Side-chain swaps in a nanobody against a type VI secretion-associated protein

The target was a type VI secretion-associated protein of the BMA_A0400 family, from Alphaproteobacteria.

Target sequence: MTGETGAYGYYGKAPCRGDFLRSGLSPGLVSAWDAAMQALMVAGREALGDRWQSCYLGAPIWRFAISPGVLGPRACAGIMMPSVDKVGRQFPLCLACELDSSGWEAFCALSPLFERLEAAALAMLEDDATPDALDTALAALPPPAPKRPACQARVGDATALVSHGGPDAALAALAAGDPVGIWQTEHAGASRLLVLPDLPGCQEQAAAIFDIDAPVWGRRALQSTTPERAER

Starting nanobody, numbered sequentially along the chain: QLQLVESGGGLVQAGGSLRLSCTASGSSFVMGWFRQGPGKEREFVAYILSNEDIKYYADSVKGRFTISRDNAKNTLYLQMNSLKSEDTAVYYCAANLGFNPSGQVWGKGTRVTVSS

Modelled complex:
């Protein structure tokens, strides 16, 4: 039951069922995502130890976009909610779509939809939630529409662009050649982002995702990242 | 807008027991207790899910504390037995509308003092 290009699907656990929920995502994507989430959770359990349970059950929803070539041949963007099944077994719920775009362009295209995706996922925590209700909520969403630049030209040493998708879409198009994984959440009036070329998987990254109080987010003690001593 | 009001804190001798309550203005999937001792960061104590049976405890309280909830009354409880001086803290009720900490709701706390 693979949905059409740009259709939303889901994979993961929700409290209303004892089995994994899945619909609308290609089998290859589901397999790669499952492996990625299991590795992330292993890293999180190792990083957080005795704090794992409190961190996971208090962890936020993350918005994400991942470039082609990482989870499969297409970009994947959506949201990841740490979740549980009917008996409390832990595995995230992912609501996502596959796009023929770069990771940056996919993130930009989903930007106006993330809040509705988050609401659809959160609704799955209600006592009367059903997978049919999730299907209905996703079917009501407009397909994401990555906006390509209308044109791009060199003007001396400058690049000029025309984009009907606004400046964010234009900047995403300039970055399109760079593989990226973008993870974002909102907390205490600020955006928290992890930006990396592939999937999060090391202990520090897992702690950043699952521990709302991870030191990286709140410490003034973040070491300055000294840029390479660029002659440029 | 979900609101939480804790009660039941007080002074108790080491080895004693105390029961905390938290009344919520509505339902929540995950409810729990946190505590903040003198000079310490707030730490997790226990979580309970809306089905009332699935519970998680910090190792420091496992076997001594019991979390429970009465969904008909939107009330969360913490039964604390075999209290130790290191359990002295302000105890906070917490509720999440799902796994969205930006929507986390906290009570104002209730103080528990364990004297030796």
């Amino acid at each position: 039951m693979t949905g059409e290009t740009g259709a939303y699907g889901y994979y993961g656990k929700a409290p209303c069922r004892g089995d994994f929920l899945r619909s609308g995502l290609s089998p290859g994507l589901v397999s790669a995502w499952d492996a990625a989430m299991q590795a992330l959770m292993v890293a999180g359990r190792e990083a957080l130890g005795d704090r794992w349970q409190s961190c996971y059950l208090g962890a936020p929803i993350w918005r994400f976009a991942i470039s082609p070539g990482v989870l499969g041949p297409r970009a994947c963007a959506g949201i990841m909610m740490p979740s549980v099944d009917k008996v409390g077994r832990q595995f995230p719920l992912c609501l996502a779509c596959e796009l023929d775009s770069s990771g940056w362009e996919a993130f930009c295209a989903l930007s106006p939809l993330f809040e509705r995706l988050e609401a659809a996922a959160l609704a799955m925590l209600e006592d009367d939630a059903t997978p049919d209700a999730l299907d209905t909520a996703l079917a009501a969403l407009p397909p994401p529409a990555p906006k390509r630049p209308a044109c791009q030209a060199r003007v001396g040493d400058a690049t000029a662009l025309v984009s009907h998708g606004g400046p964010d879409a234009a900047l995403a198009a300039l970055a399109a050649g760079d593989p990226v994984g973008i993870w974002q959440t909102e907390h205490a009036g600020a955006s928290r982002l992890l930006v990396l070329p592939d999937l999060p998987g090391c202990q520090e990254q897992a702690a950043a995702i699952f521990d709302i109080d991870a030191p990286v987010w709140g410490r003034r003690a973040l070491q300055s990242t000294t840029p390479e001593r660029a002659e440029r | 807008q979900l609101q939480l009001v804790e009660s039941g804190g007080g002074l108790v001798q080491a080895g004693g027991s105390l029961r905390l309550s938290c009344t919520a203005s509505g339902s929540s999937f995950v409810m729990g207790w946190f505590r903040q001792g003198p000079g310490k960061e707030r730490e997790f104590v226990a979580y309970i899910l809306s089905n009332e049976d699935i519970k998680y405890y910090a190792d420091s309280v496992k076997g001594r504390f019991t979390i429970s909830r009465d969904n008909a009354k939107n009330t969360l409880y913490l039964q604390m037995n075999s209290l130790k001086s290191e359990d002295t803290a302000v105890y906070y009720c917490a509720a999440n509308l799902g796994f969205n900490p930006s929507g986390q709701v906290w009570g104002k706390g209730t103080r528990v003092t364990v004297s030796s």

All structures and binding effects described here were predicted by computation, and none was measured experimentally.

The first candidate, G98N+S102Y, likely bound less well than the starting design. Binder G98 had grazed target L122 and L125, whereas N98 made a backbone hydrogen bond with target L57. Binder S50 also gained a hydrogen bond to target D127. However, Y102 lost the serine's bond to the target E186 backbone and found no lasting replacement. Either swap could have been responsible.

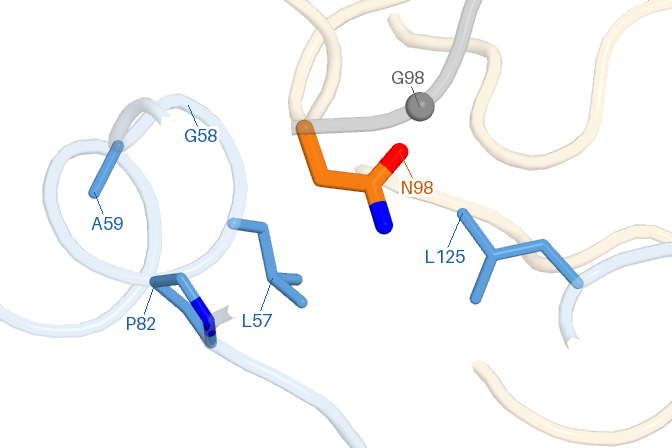
G98N near target L57, G58 and L125, with the old binder laid onto the new pose (old side chain gray, new orange, target residues blue). These views use one predicted model apiece and draw its polar contacts as dashes; some don't hold up in repeat predictions, and the text doesn't count them.

With F29K, predicted affinity was greatly lowered relative to the starting design. Binder F29 had rested against target P15 and L125, and the lysine variant could not be placed reliably. A flexible, charged side chain was probably a poor substitute for an aromatic ring on this nonpolar patch.

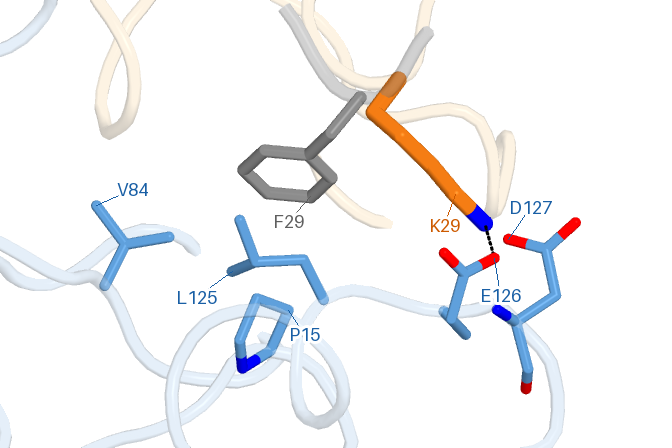
F29K beside target P15, V84 and L125.

For G98S+F99L, computed binding was sharply down. Binder F99 had nestled among target L57, M81, P82, S83 and L125, with a backbone hydrogen bond to target I61. The variant had no dependable binding geometry. Leucine may have underfilled this largely nonpolar site, or the polar serine may have been unwelcome beside target L122 and L125.

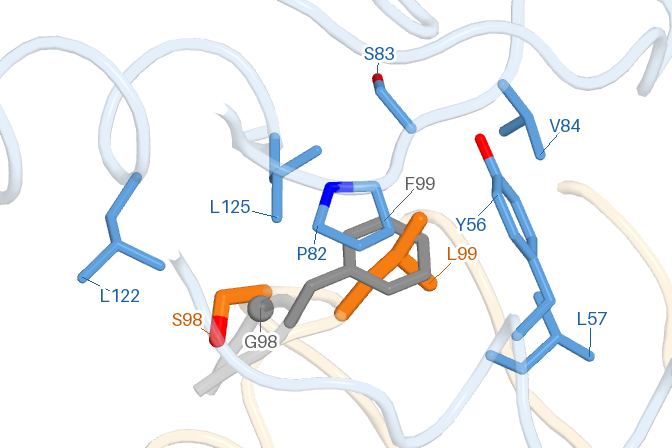
G98S+F99L among target L57, P82, S83 and L125.

The binder was next modified by L97I+F99V, and its predicted affinity fell steeply. Binder L97 had only brushed target L122, so losing the extensive contacts of the F99 ring seemed the likelier cause. The swaps were not separated, however, and the modelled complex was too uncertain to show new contacts.

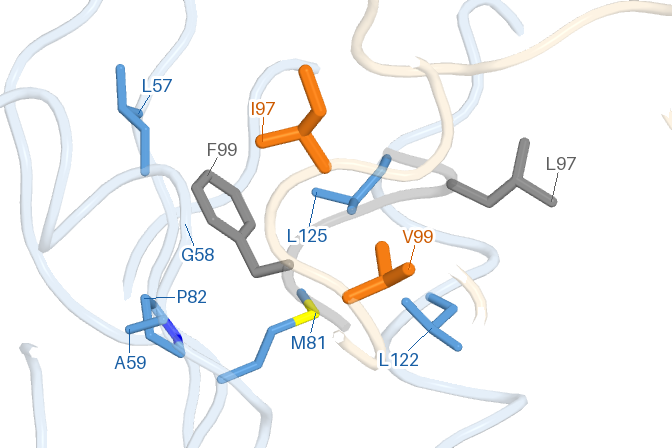
L97I+F99V near target L57, M81, P82 and L122.

F99L+P101N likely made a poorer binder than the starting design. Besides the aromatic ring, it removed a rigid proline that had lain against target G58, A59, P60 and I212. No trustworthy placement emerged, and the contacts did not explain why the loss was milder than with G98S+F99L.

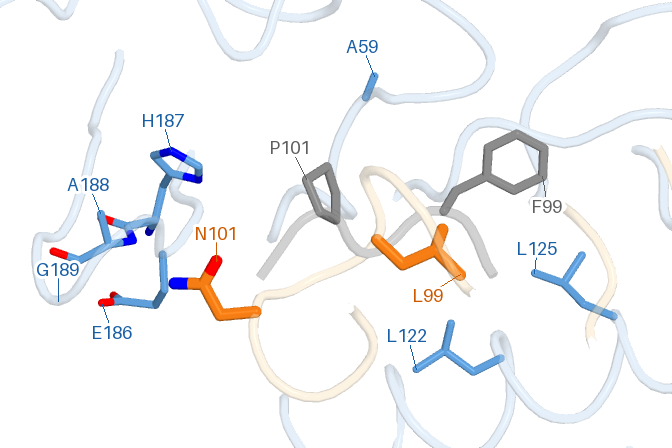
F99L+P101N near target A59, L125 and H187.

The F29V variant was expected to bind far more weakly than the starting design, and its position on the target was uncertain. Valine kept binder position 29 nonpolar but probably lacked the reach to cover target P15 and L125. Together with F29K, this suggested a need for the large, flat ring.

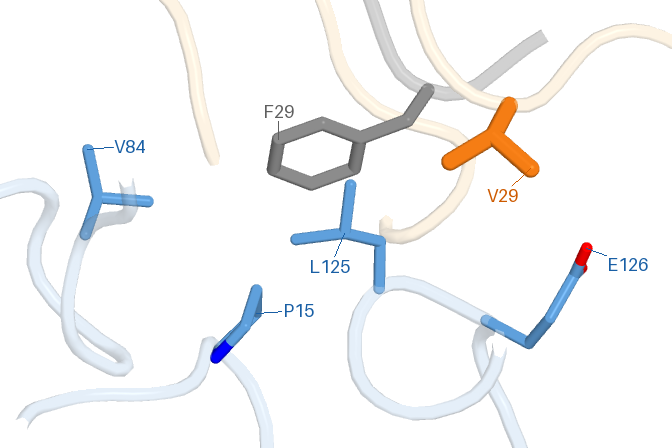
F29V beside target P15 and L125.

In short, L49K+N51R likely bound much worse. Binder L49 had lightly contacted target V84, and binder N51 target K86. The variant gave no reliable complex, but placing one positive charge near a valine and another near a lysine was plausibly unfavorable.

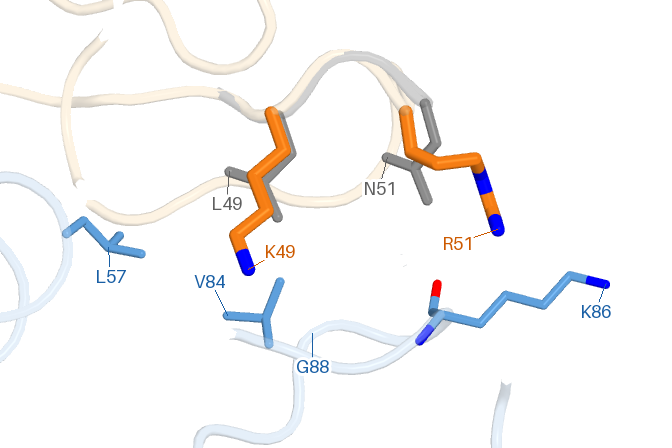
L49K+N51R laid onto the earlier design's pose, near target V84 and K86.

With G98I, modelled affinity was also greatly lowered. Binder G98 had sat at the edge of target L122 and L125, and the isoleucine variant found no convincing fit. Although those neighbors were nonpolar, a bulky, branched side chain may have crowded the site or distorted the loop carrying binder F99.

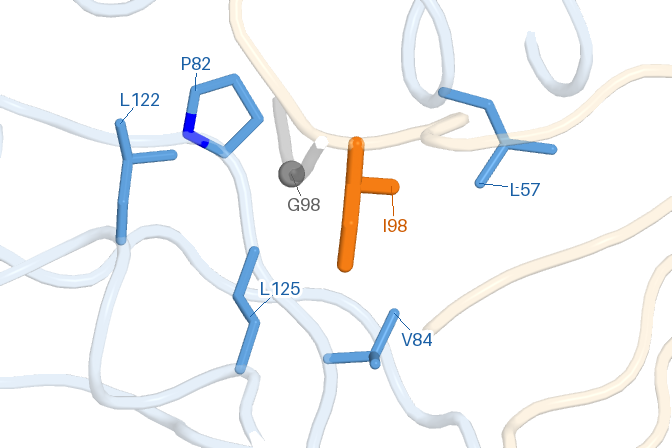
G98I among target L57, L122 and L125.

For S50R+S102D, predicted binding was up. Binder S50 had scarcely reached target D127, whereas the longer, positive R50 formed a salt bridge with it and a hydrogen bond to the target L125 backbone. Binder D102 gave up the serine's bond to target E186 and had no stable partner. The contacts pointed to arginine as the source of the gain, though it was not tested alone. Both swaps were carried forward.

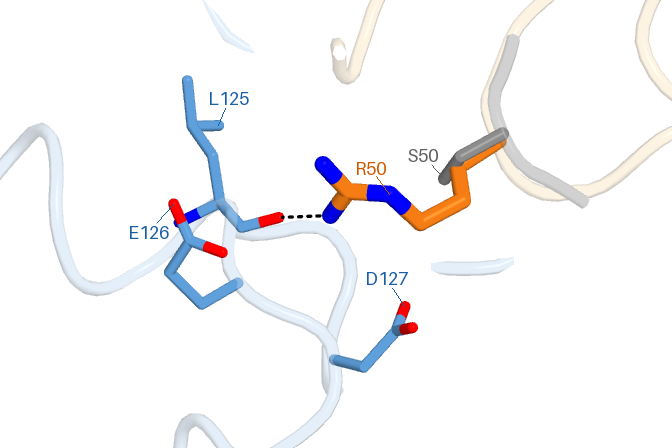
S50R beside target L125, E126 and D127.

This design was then modified by G98A, and its computed affinity rose. The glycine's backbone hydrogen bond with target L57, present in the preceding design, gave way to light contacts with target L57, L122 and L125, while binder N100 settled against target L122. A methyl group may have fitted where isoleucine could not, or steadied the loop. A98 was retained.

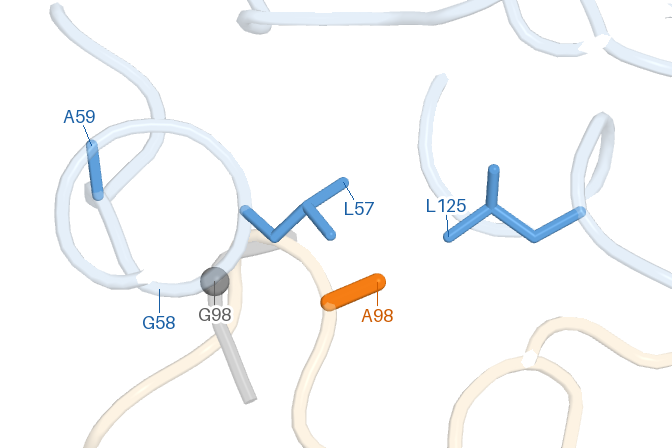
G98A near target L57, G58 and L125.

Y47W+L97W likely made a better binder than the best design so far. Binder Y47 had leaned on target S54 and L57, and W47 kept only L57. Binder W97 pressed against that same leucine, which L97 had merely skimmed, and A98 also closed onto it. Binder Y56 left target L57 and hydrogen-bonded to the target D50 backbone, while binder F44 lost target S54. Enclosing a nonpolar side chain with two broad rings plausibly helped, and both swaps were kept.

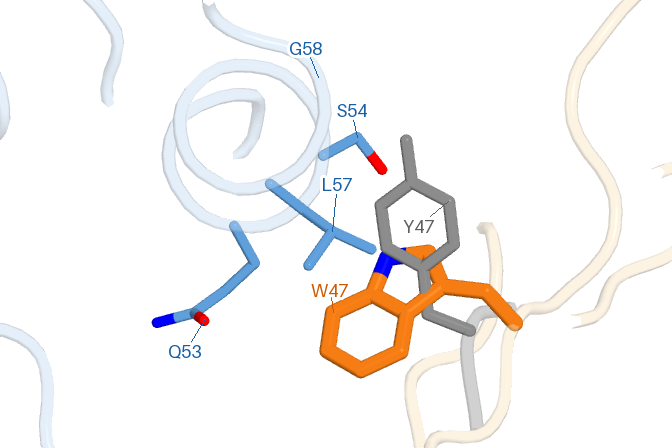
Y47W beside target Q53, S54 and L57.

The Y56D variant was expected to bind about as tightly as the best design so far. Binder Y56 had bonded to the target D50 backbone and lain against target Q53, while D56 only grazed target Q53 and S54. Binder W97 lost its hold on target L57, but W47 gained a hydrogen bond to target S54, perhaps in compensation. The swap was not adopted.

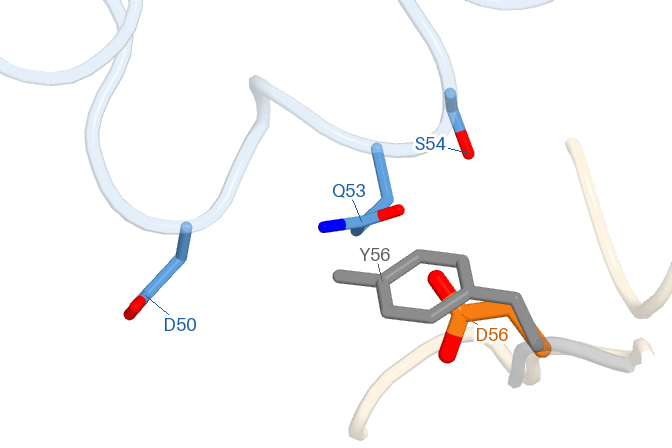
Y56D near target D50, Q53 and S54.

In brief, F99Q+D102Q likely bound much worse. Polar Q99 lost all the phenylalanine's contacts and only brushed target L122. Binder D102, which by now hydrogen-bonded to target H187 and the A188 backbone, became a glutamine resting on target E186. The binder shifted, losing contacts with target D50, K86 and G88. This was consistent with F99 acting as an anchor, although both swaps may have contributed.

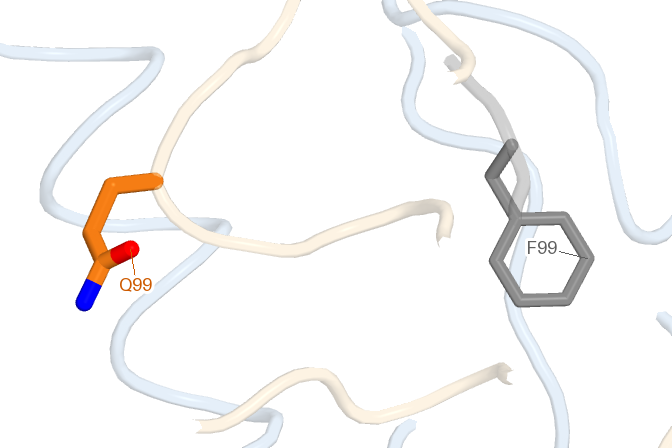
F99Q with the old binder laid onto the new pose, and no target residue near enough to draw.

With F29I+Y56R, predicted affinity was far below that of the best design so far, and no credible arrangement emerged. Isoleucine removed the ring from target P15 and L125, echoing the earlier swaps at binder position 29. Binder position 56 had tolerated aspartate, but a cost from arginine near target D50 and Q53 could not be excluded.

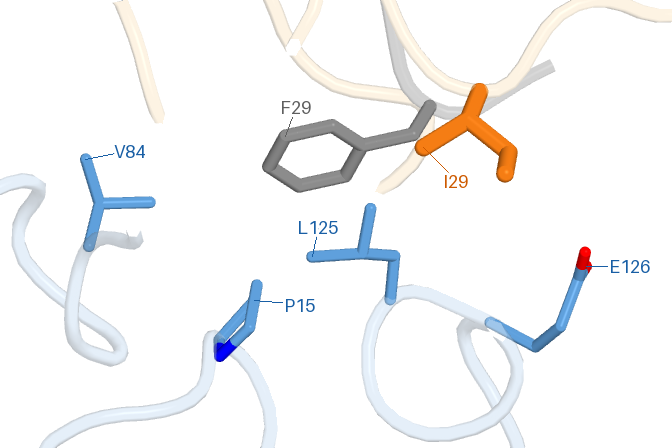
F29I beside target P15, V84 and L125.

For R50Q+D102L, modelled binding was steeply down. Neutral Q50 lost the salt bridge to target D127 and the bond to the target L125 backbone. Nonpolar L102 made neither of the aspartate's hydrogen bonds and scarcely met target H187. The binder moved, probably because two polar attachments were removed together.

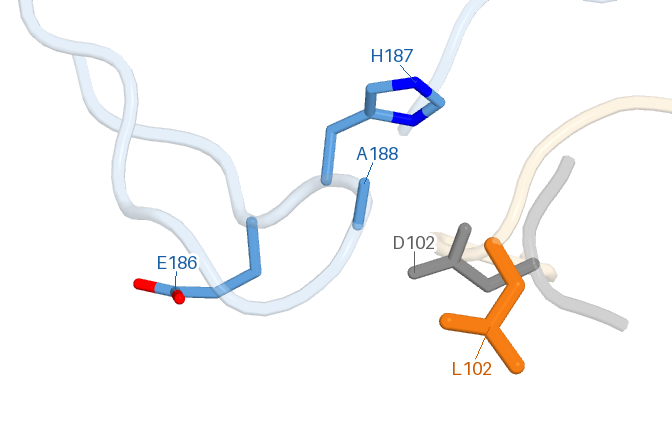
D102L near target E186, H187 and A188.

When the binder was modified by W47Y+A98G, which restored two starting residues, its predicted affinity fell sharply. Binder Y47 again lay on target S54 and L57, but G98 lost the alanine's contact with L57, and W97 came away from it too. The return of several starting contacts did not compensate, suggesting that W97 depended on one or both of these neighbors.

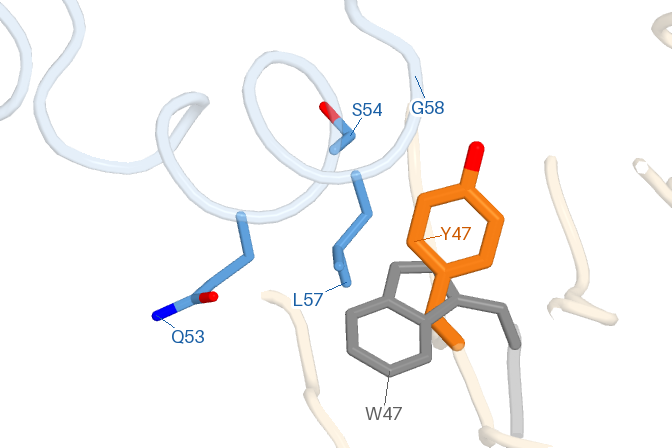
W47Y beside target S54, L57 and G58.

R50K+A98D likely made a far poorer binder than the best design so far. Binder K50 kept the salt bridge to target D127 but lost the bond to the target L125 backbone. Binder D98 left target L57 and only grazed L122, the binder shifted, and F99 lost its backbone bond to target L57. A charge among leucines was a plausible cause, though the lysine may have shared responsibility.

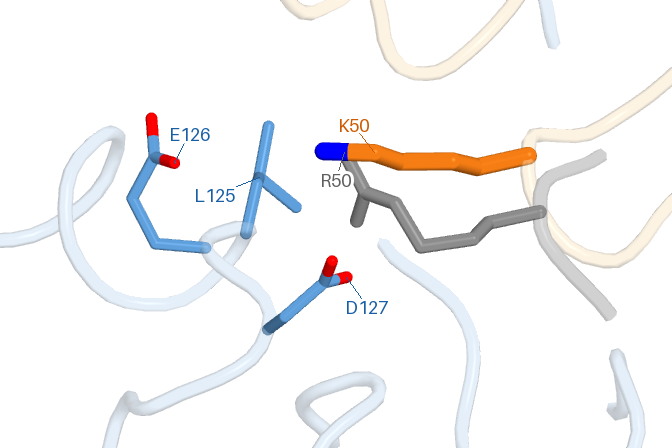
R50K beside target L125, E126 and D127.

The best design overall carried Y47W+S50R+L97W+G98A+S102D. It was predicted to bind far better than the starting nanobody, and its interface was modelled with confidence.

Final sequence: QLQLVESGGGLVQAGGSLRLSCTASGSSFVMGWFRQGPGKEREFVAWILRNEDIKYYADSVKGRFTISRDNAKNTLYLQMNSLKSEDTAVYYCAANWAFNPDGQVWGKGTRVTVSS

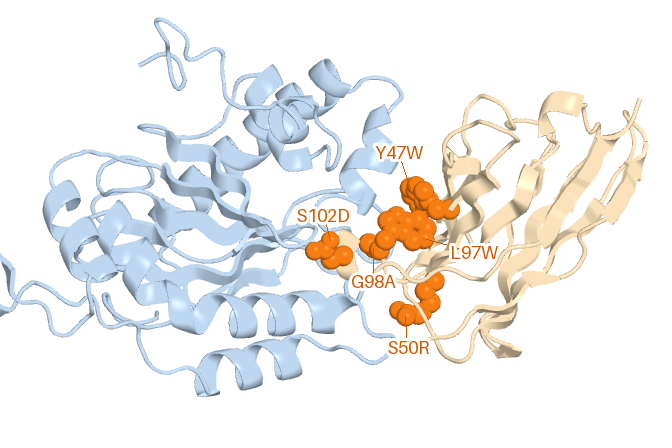
The whole final complex, with the target pale blue, the binder pale orange and side chains that differ from the start as orange spheres.

Overall, the predictions favored an aromatic core, with binder F29 on target P15 and L125, and binder F99 among target Y56, L57, M81, P82, S83 and L125. They also favored surrounding target L57 with nonpolar binder side chains: large at W47 and W97, small at A98, and supported by L49. Around this core, the preferred pairing was binder R50, reaching both target D127 and the L125 backbone, with binder D102 at target H187 and A188, although their separate contributions remained unresolved.

Binder position 56 accepted either tyrosine or aspartate. The changes to avoid, according to the predictions, were replacing either phenylalanine, putting a bulky or polar residue at binder position 98, adding positive charges at 49 and 51 together, and removing the charges at 50 and 102 together. Among these, only the penalties at position 29 and for isoleucine at 98 were isolated by single swaps.